The target is the divalent-cation tolerance protein CutA from Parasphingorhabdus.

Target sequence: MTGSLSLIYSTFGSEEEARDVAKTLLLEKLIACANHFPAILSQYEYQGKFHEDREFPVLFKTAPELVKPAGERLLGLHSFDTPAVLHWQVEASNPGYEKWLLGQLIKPPR

Starting nanobody, numbered sequentially along the chain: QVQLVETGGGLVQPGGSLRLSCTASGFTFDTLAMTWYRQAPGKQRELVAVIAIADDTTNYTDSVRGRFTISRDNTKNMVYLQMNSLKPEDTAVYYCNVLLGTSWGQGTQVTVSS

A model of the two together, with the target as the first chain:
């Protein structure tokens, strides 16, 4: 079962970067909405070292058919070497919200 | 291999107009949109305008909305940027591309005298 909308999750090293990336994706109509969250603590190992960093999560909202181009664009804009760009499909319980969201997005070629 | 050639830049006075042209070749059936970017000295390249291939829907960054118009001519594989009411802060090298494109042309210099 596939959902009618898709969420994309990523985290950024600064609030400024997160805002700039979200603005670009919105202007390009690859996403309809970006929800910015307060900073989180990220723990991970990278290149043999343990890290604890502040990161700024963003939840991007788009359509399933745009997940691939939006994800690729996000990867190209992201400053991290290995950024998290994760996605999943969801169903919208509010048809008005679903219609609005899909109406904001670029239409793929037929 | 996407090839992009930008033309039409030049030196203009504030309040003037220019029309940029982009010849684009080698893009594919997957192309969602054509875009214009600009890069001022010491700054990152920023999106200026986008036009969707499927229905010619457009969008613009706020600083140019109402002054710039992106358009295309499918019969000639051309994309245009009509720039009106130019301001000194519009001074930059202007580049066209396909959305998600990673190859860039030489760009065209626009200089608005202060």
């Amino acid at each position: 079962m596939t959902g009618s909308l898709s969420l994309i999750y990523s985290t950024f090293g600064s609030e400024e970067e997160a805002r700039d990336v979200a603005k670009t994706l919105l202007l390009e109509k690859l996403i309809a909405c970006a929800n910015h969250f307060p900073a989180i603590l990220s723990q991970y190992e990278y290149q043999g070292k343990f890290h604890e960093d502040r990161e700024f999560p963003v939840l991007f909202k788009t359509a399933p058919e745009l997940v691939k181009p939006a994800g690729e664009r996000l990867l190209g804009l992201h400053s991290f070497d290995t950024p998290a760009v994760l996605h999943w499909q969801v169903e919208a319980s509010n048809p008005g919200y679903e219609k609005w969201l899909l109406g904001q997005l670029i239409k793929p070629p037929r | 291999q996407v090839q992009l050639v930008e033309t039409g830049g030049g030196l203009v006075q504030p309040g003037g107009s220019l029309r940029l042209s982009c010849t684009a070749s080698g893009f594919t059936f997957d192309t969602l949109a054509m875009t214009w970017y600009r890069q001022a000295p010491g700054k990152q390249r920023e999106l200026v305008a986008v036009i969707a291939i499927a229905d010619d829907t457009t969008n613009y960054t706020d600083s140019v909305r109402g002054r710039f118009t992106i358009s295309r001519d499918n019969t000639k594989n051309m994309v245009y940027l009509q720039m009106n009411s130019l301001k000194p802060e519009d001074t930059a090298v202007y580049y066209c591309n396909v959305l998600l494109g990673t190859s860039w042309g030489q760009g065209t210099q626009v200089t608005v005298s202060s």

All structures and binding effects here are computed rather than measured, and they may be mistaken.

## A52I

The binder's Ala52, in CDR2, rests against the target's Ile106. What affinity change is expected from A52I?

A large predicted decrease, so the starting design remains the running best. Ile52 still meets Ile106, but the binder's Asp55 loses its salt bridge to the target's Lys107, and Thr57 leaves the target's Lys29. The branched side chain probably displaces the loop.

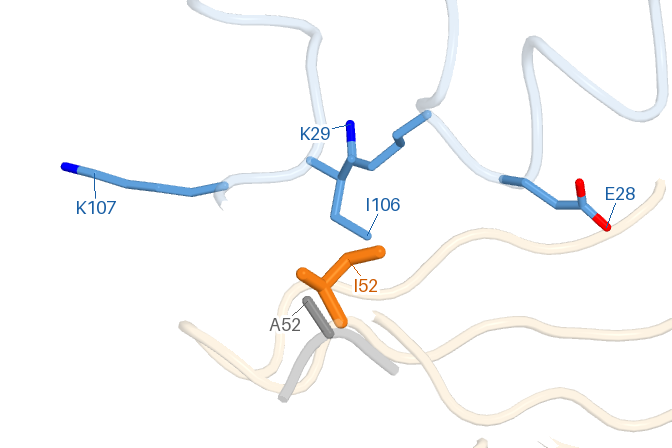
A52I beside target Glu28, Lys29, Ile106 and Lys107, with the old side chain gray, the new one orange and target residues blue. These views use one predicted model apiece and draw its polar contacts as dashes; the text counts only contacts that most of the models share.

## I53T and A54V

In CDR2, Ile53 has no steady target contact, while Ala54 lies against the target's Lys107. Can I order I53T with A54V without worrying about binding?

No, binding is predicted to drop sharply. The mutant cannot be placed reliably on the target. Two new beta-branched residues might strain the loop, but neither can be singled out.

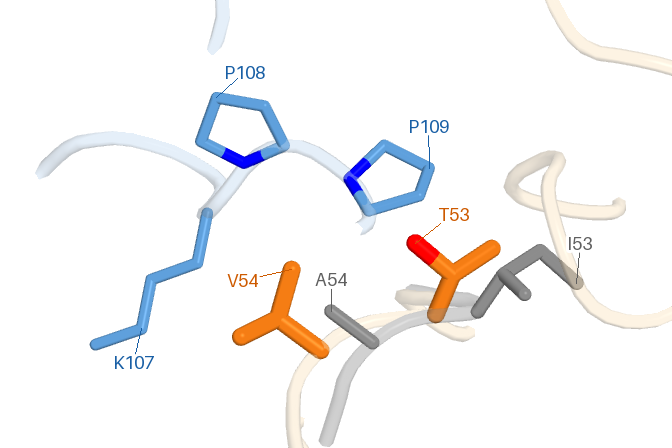
I53T and A54V, overlaid on the earlier pose, near target Lys107, Pro108 and Pro109.

## F29E and L100P

The binder's Phe29, in CDR1, grazes the target's Pro109, and Leu100, in CDR3, packs against the target's Pro69 and Arg73. Is the F29E, L100P mutant stronger or weaker than the running best?

Stronger, by prediction, and both substitutions carry forward. Glu29 still grazes Pro109, Pro100 only brushes Pro69, and the binder's Leu32 gains the target's Ile106. These contacts explain little. Proline may steady CDR3, or glutamate may suit a peripheral position.

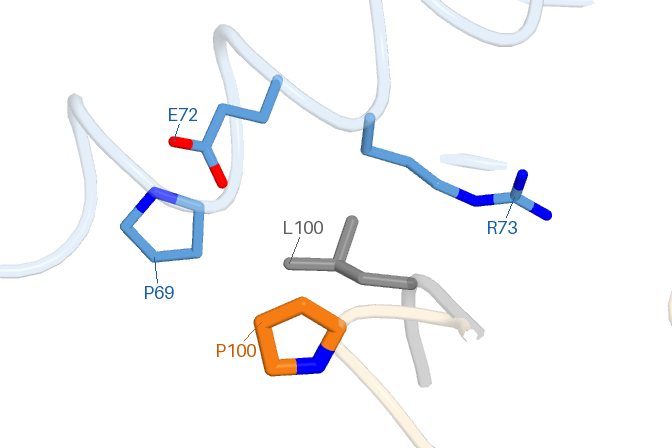
L100P beside target Pro69, Glu72 and Arg73.

## E29P and L32S

In CDR1, Glu29 skims the target's Pro109, while Leu32 nestles among its Pro69, Ile106 and Pro108. Is E29P with L32S predicted to strengthen or weaken binding?

It is predicted to weaken it greatly, and no dependable pose emerges. Serine is probably too small and polar for this hydrophobic patch, though the proline could also distort CDR1.

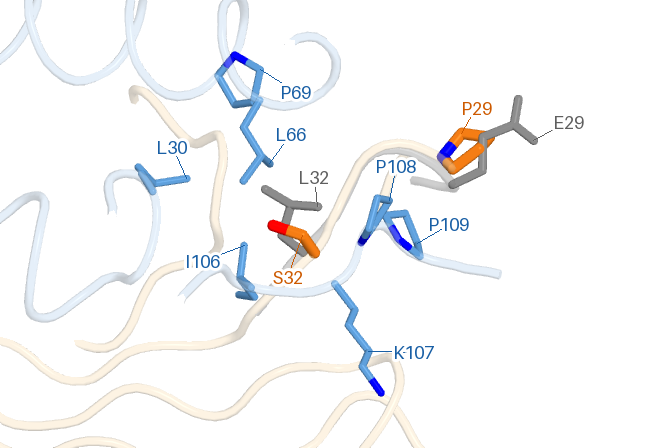
E29P and L32S near target Pro69, Ile106, Pro108 and Pro109.

## L32Y and L99M

The binder's Leu32 covers that same patch, and Leu99, in CDR3, contacts the target's Glu28 and Leu30. Would L32Y with L99M give me a better binder?

No, an equivalent one is predicted, so the leucines stay. Tyr32 extends to the target's Leu66, Lys107 and Pro109, and Met99 adds its Arg73. Both sites seem to accept these sizeable side chains, but wider contact brings no net gain.

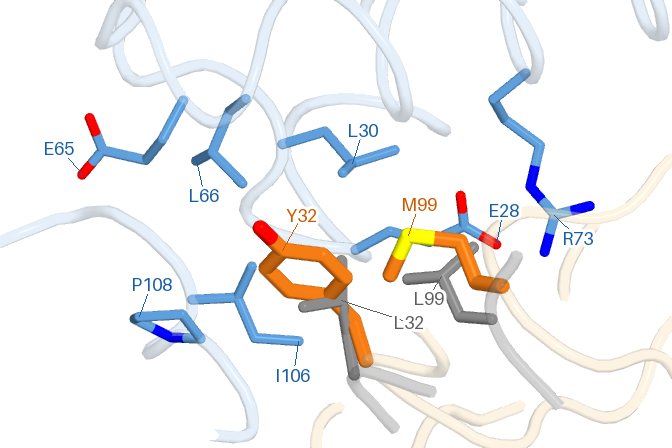
L32Y and L99M among target Glu28, Leu30, Leu66, Arg73, Ile106 and Pro108.

## E29D and A52R

The binder's Glu29 lies at the edge of the target's Pro109, and Ala52 meets its Ile106. How is affinity expected to change with E29D and A52R?

It is expected to fall steeply. Asp29 keeps the marginal contact. Arg52 hydrogen-bonds to the backbone of the target's Leu27, but the binder's Asn59 loses its own bond there. Arg52 also brings positive charge close to the target's Lys29, so repulsion and crowding are plausible causes.

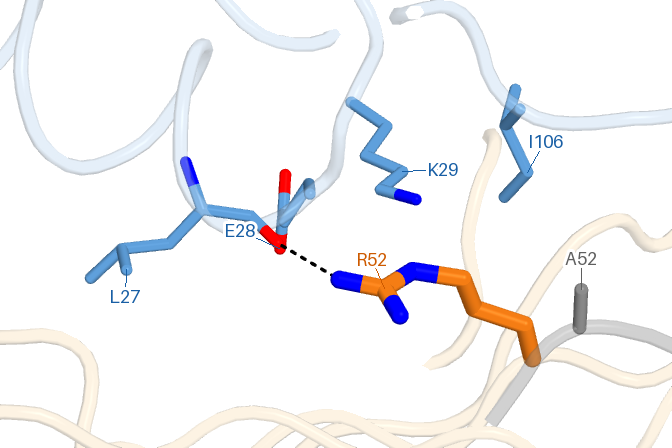
A52R beside target Leu27, Glu28, Lys29 and Ile106.

## L32G and N59Y

The binder's Leu32 sits on the target's Pro69, Ile106 and Pro108, while Asn59, in CDR2, touches its Leu27 and hydrogen-bonds to that backbone. Can I order L32G with N59Y and expect to keep binding?

No, the predicted loss is large, and the pose becomes uncertain. Glycine removes a hydrophobic side chain and tyrosine replaces a compact hydrogen-bonding one. Either could be responsible.

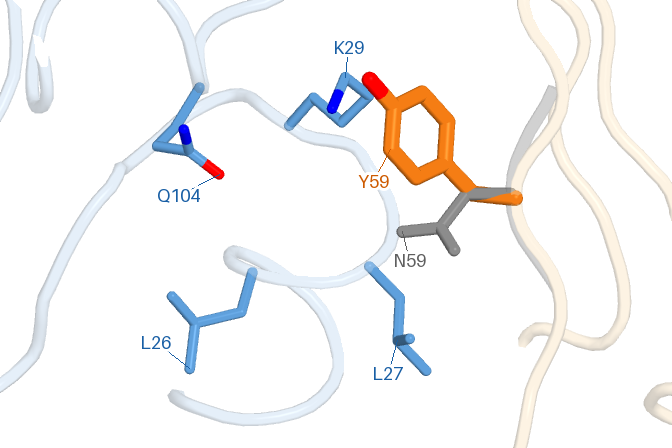
N59Y, overlaid on the earlier pose, near target Leu26, Leu27, Lys29 and Gln104.

## L99F and P100S

In CDR3, Leu99 leans on the target's Glu28 and Leu30, and Pro100 brushes its Pro69. Does L99F with P100S bind more or less strongly than the running best?

Much less strongly, according to the prediction. Phe99 retains Leu30 but loses Glu28, and Ser100 only skims the target's Arg73. The rigid aromatic ring may fit poorly, or serine may loosen the loop.

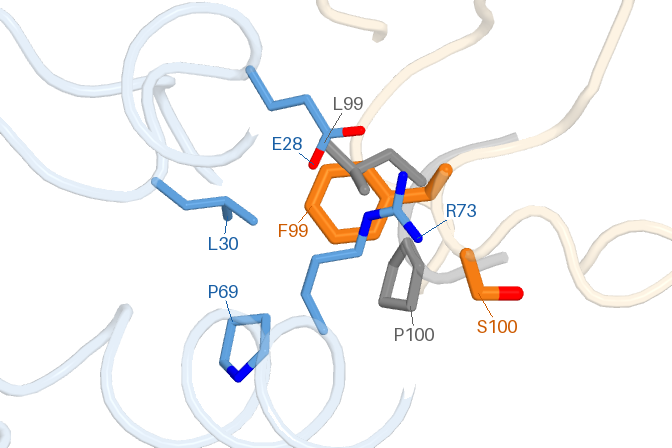
L99F and P100S beside target Glu28, Leu30, Pro69 and Arg73.

## A52F and L99A

The binder's Ala52 touches the target's Ile106, and Leu99 touches its Glu28 and Leu30. Are A52F and L99A together predicted to strengthen or weaken binding?

They are predicted to weaken it. Phe52 adds the target's Glu28 and Lys29, but the binder's Ala54 and Thr57 lose their contacts, again suggesting a displaced CDR2. Ala99 cannot reach Leu30, which may also contribute.

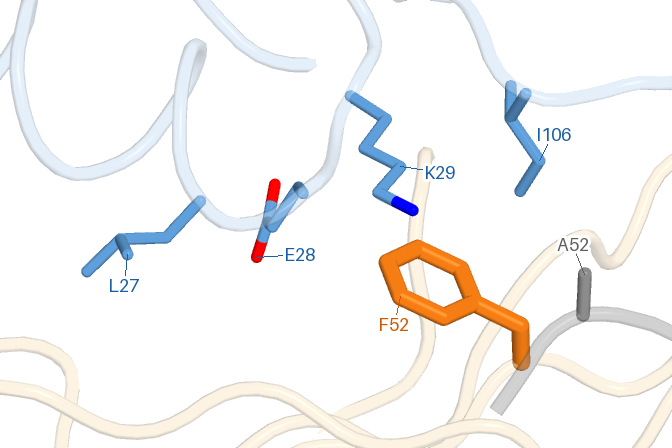
A52F beside target Leu27, Glu28, Lys29 and Ile106.

## D55T and T57I

In CDR2, Asp55 now only grazes the target's Lys107, while Thr57 rests on its Lys29. Would ordering D55T with T57I give me a better binder?

No, the prediction is a worse one. Neither new residue holds a steady contact. Removing an acid and a hydroxyl probably leaves this stretch less suited to the two lysines.

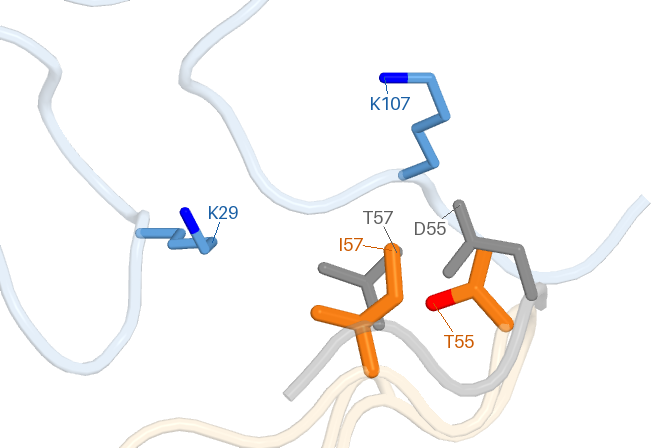
D55T and T57I near target Lys29 and Lys107.

## T102N

Thr102, in CDR3, makes no lasting contact with the target. What is the expected affinity change for T102N?

None to speak of, so the running best stands. Asn102 comes just within reach of the target's Glu72, Arg73 and Gly76, while the binder's Thr57 and Asn59 lose some packing. Small gains and losses may cancel.

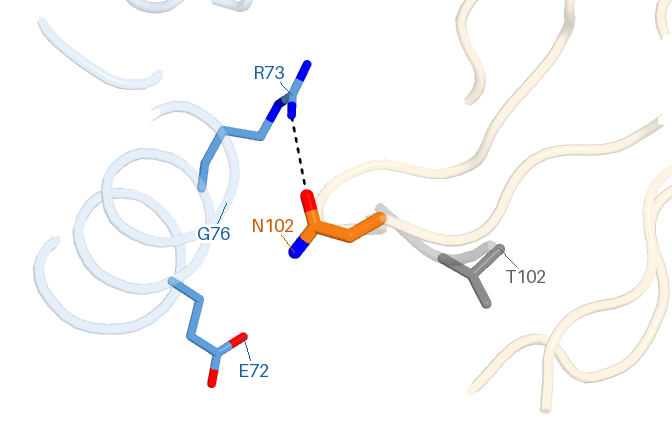
T102N near target Glu72, Arg73 and Gly76, with the old binder overlaid on the new pose.

## V50Y and N59S

In CDR2, Val50 lightly touches the target's Leu27 and Glu28, and Asn59 bonds to the Leu27 backbone. Is it safe for binding to order V50Y with N59S?

No, binding is predicted to suffer badly. Tyr50 packs against the target's Glu28, Lys29 and Ile106, but Ser59 loses the hydrogen bond. Serine is probably too short, and tyrosine may crowd the interface.

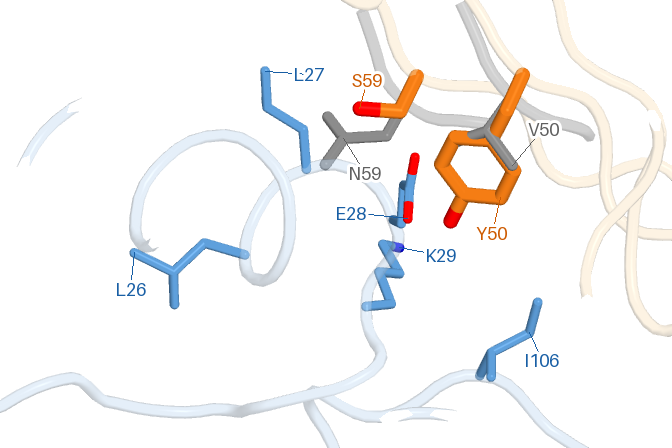
V50Y and N59S beside target Leu26, Leu27, Glu28, Lys29 and Ile106.

## A54N and P100L

The binder's Ala54 lies against the target's Lys107, and Pro100 skims its Pro69. Is the A54N, P100L mutant stronger or weaker than the running best?

Weaker, as modelled. Asn54 bonds to the Lys107 backbone and touches the target's Pro108, while Leu100 packs against its Pro69 and Arg73. These added contacts do not explain a loss, though giving up proline's rigidity might.

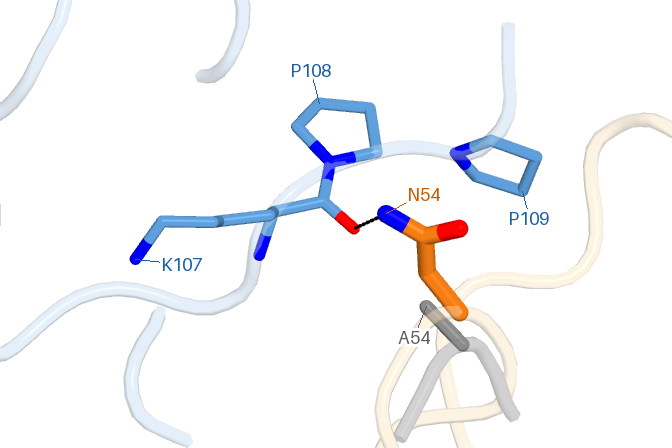
A54N beside target Lys107, Pro108 and Pro109.

## A33G and T102N

The binder's Ala33, in CDR1, grazes the target's Ile106, and Thr102 has no steady partner. Is A33G with T102N predicted to strengthen or weaken binding?

It is predicted to strengthen it, and this mutant becomes the running best. Gly33 still grazes Ile106, but Asn102 now hydrogen-bonds to the target's Arg73 and Glu72 backbone. The binder's Leu99 and Pro100 also pack more fully against that helix. Since T102N alone was neutral, glycine appears to help, perhaps by letting the binder settle where asparagine can bond.

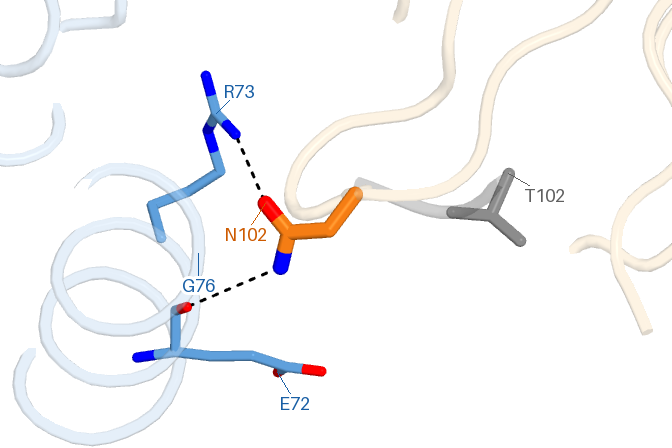
T102N near target Glu72, Arg73 and Gly76, with the old binder overlaid on the new pose.

## E29F and P100L

The binder's Glu29 now has no steady contact, while Pro100 sits against the target's Pro69, Glu72 and Arg73. Would restoring the starting residues with E29F and P100L give me a better binder?

No, a much worse one is predicted. Phe29 merely brushes the target's Pro109, and Leu100 misses Glu72. The binder's Leu99 loses its packing on Arg73, and Gly101 loses a backbone hydrogen bond to it. Proline may be holding CDR3 in shape, although the substitutions are not separated.

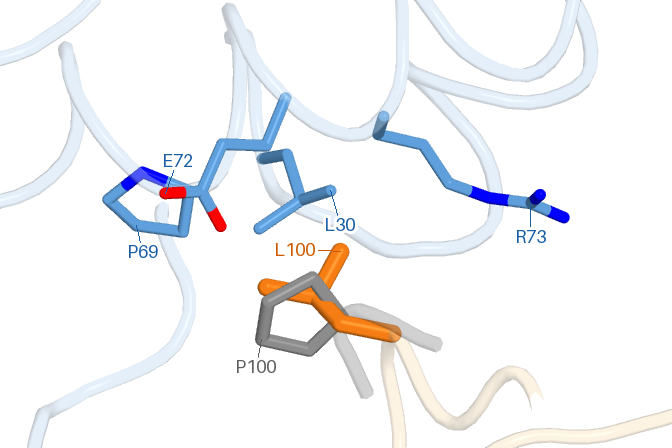
P100L beside target Leu30, Pro69, Glu72 and Arg73.

## G101S

Gly101, in CDR3, hydrogen-bonds through its backbone to the target's Arg73. What affinity change is expected from G101S?

A predicted increase, and the substitution is kept. Ser101 gives up that bond and only skims the target's Glu72 and Arg73, while the binder's Asn102 gains packing on Arg73. The contacts do not settle the cause, but serine may restrain the loop in a useful shape.

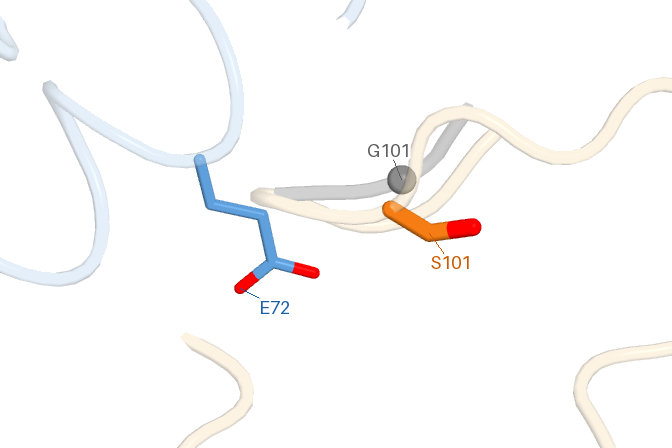
G101S beside target Glu72.

## What the target wants

The overall best design carries F29E, A33G, L100P, G101S and T102N. It has a confidently modelled interface and is predicted to bind far better than the starting nanobody.

Final sequence: QVQLVETGGGLVQPGGSLRLSCTASGFTEDTLGMTWYRQAPGKQRELVAVIAIADDTTNYTDSVRGRFTISRDNTKNMVYLQMNSLKPEDTAVYYCNVLPSNSWGQGTQVTVSS

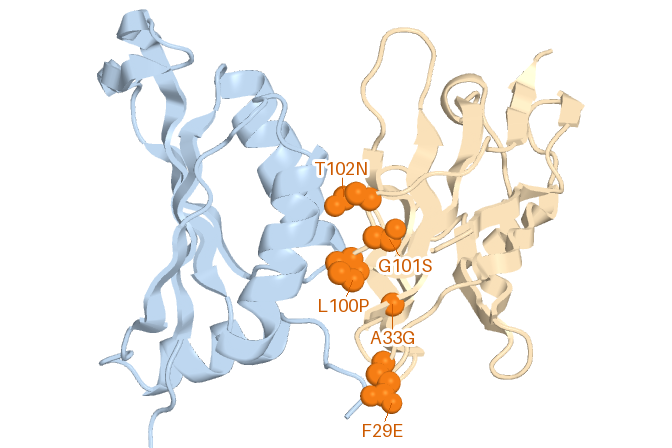
The final complex, with the target pale blue, the binder pale orange and side chains that differ from the start as orange spheres.

The predictions favor a substantial hydrophobic side chain at binder position 32, covering the target's Leu66, Pro69, Ile106 and Pro108. Leucine serves, and tyrosine appears tolerated. Around the target's Leu27 and Glu28, they favor Asn59 for its bond to the Leu27 backbone and a flexible aliphatic residue at 99. The framework's Tyr37, bonding to the target's Glu28 and Arg73, and Leu47, packing against its Leu27 and Glu28, also carry the interface but were never varied.

Along the target helix from Pro69 to Gly76, the predictions favor the binder's Pro100, Ser101 and a hydrogen-bonding Asn102, accompanied by Gly33 in CDR1 and Glu29 at the periphery. Facing the target's Ile106 and Lys107, they favor small alanines at 52 and 54.

They disfavor bulk at 52, including positive charge near the target's Lys29. Mutants that shrink Leu32, replace Asn59 or Pro100, or change Asp55 and Thr57 together are also predicted to bind less well, though each of those substitutions was tested only in a pair.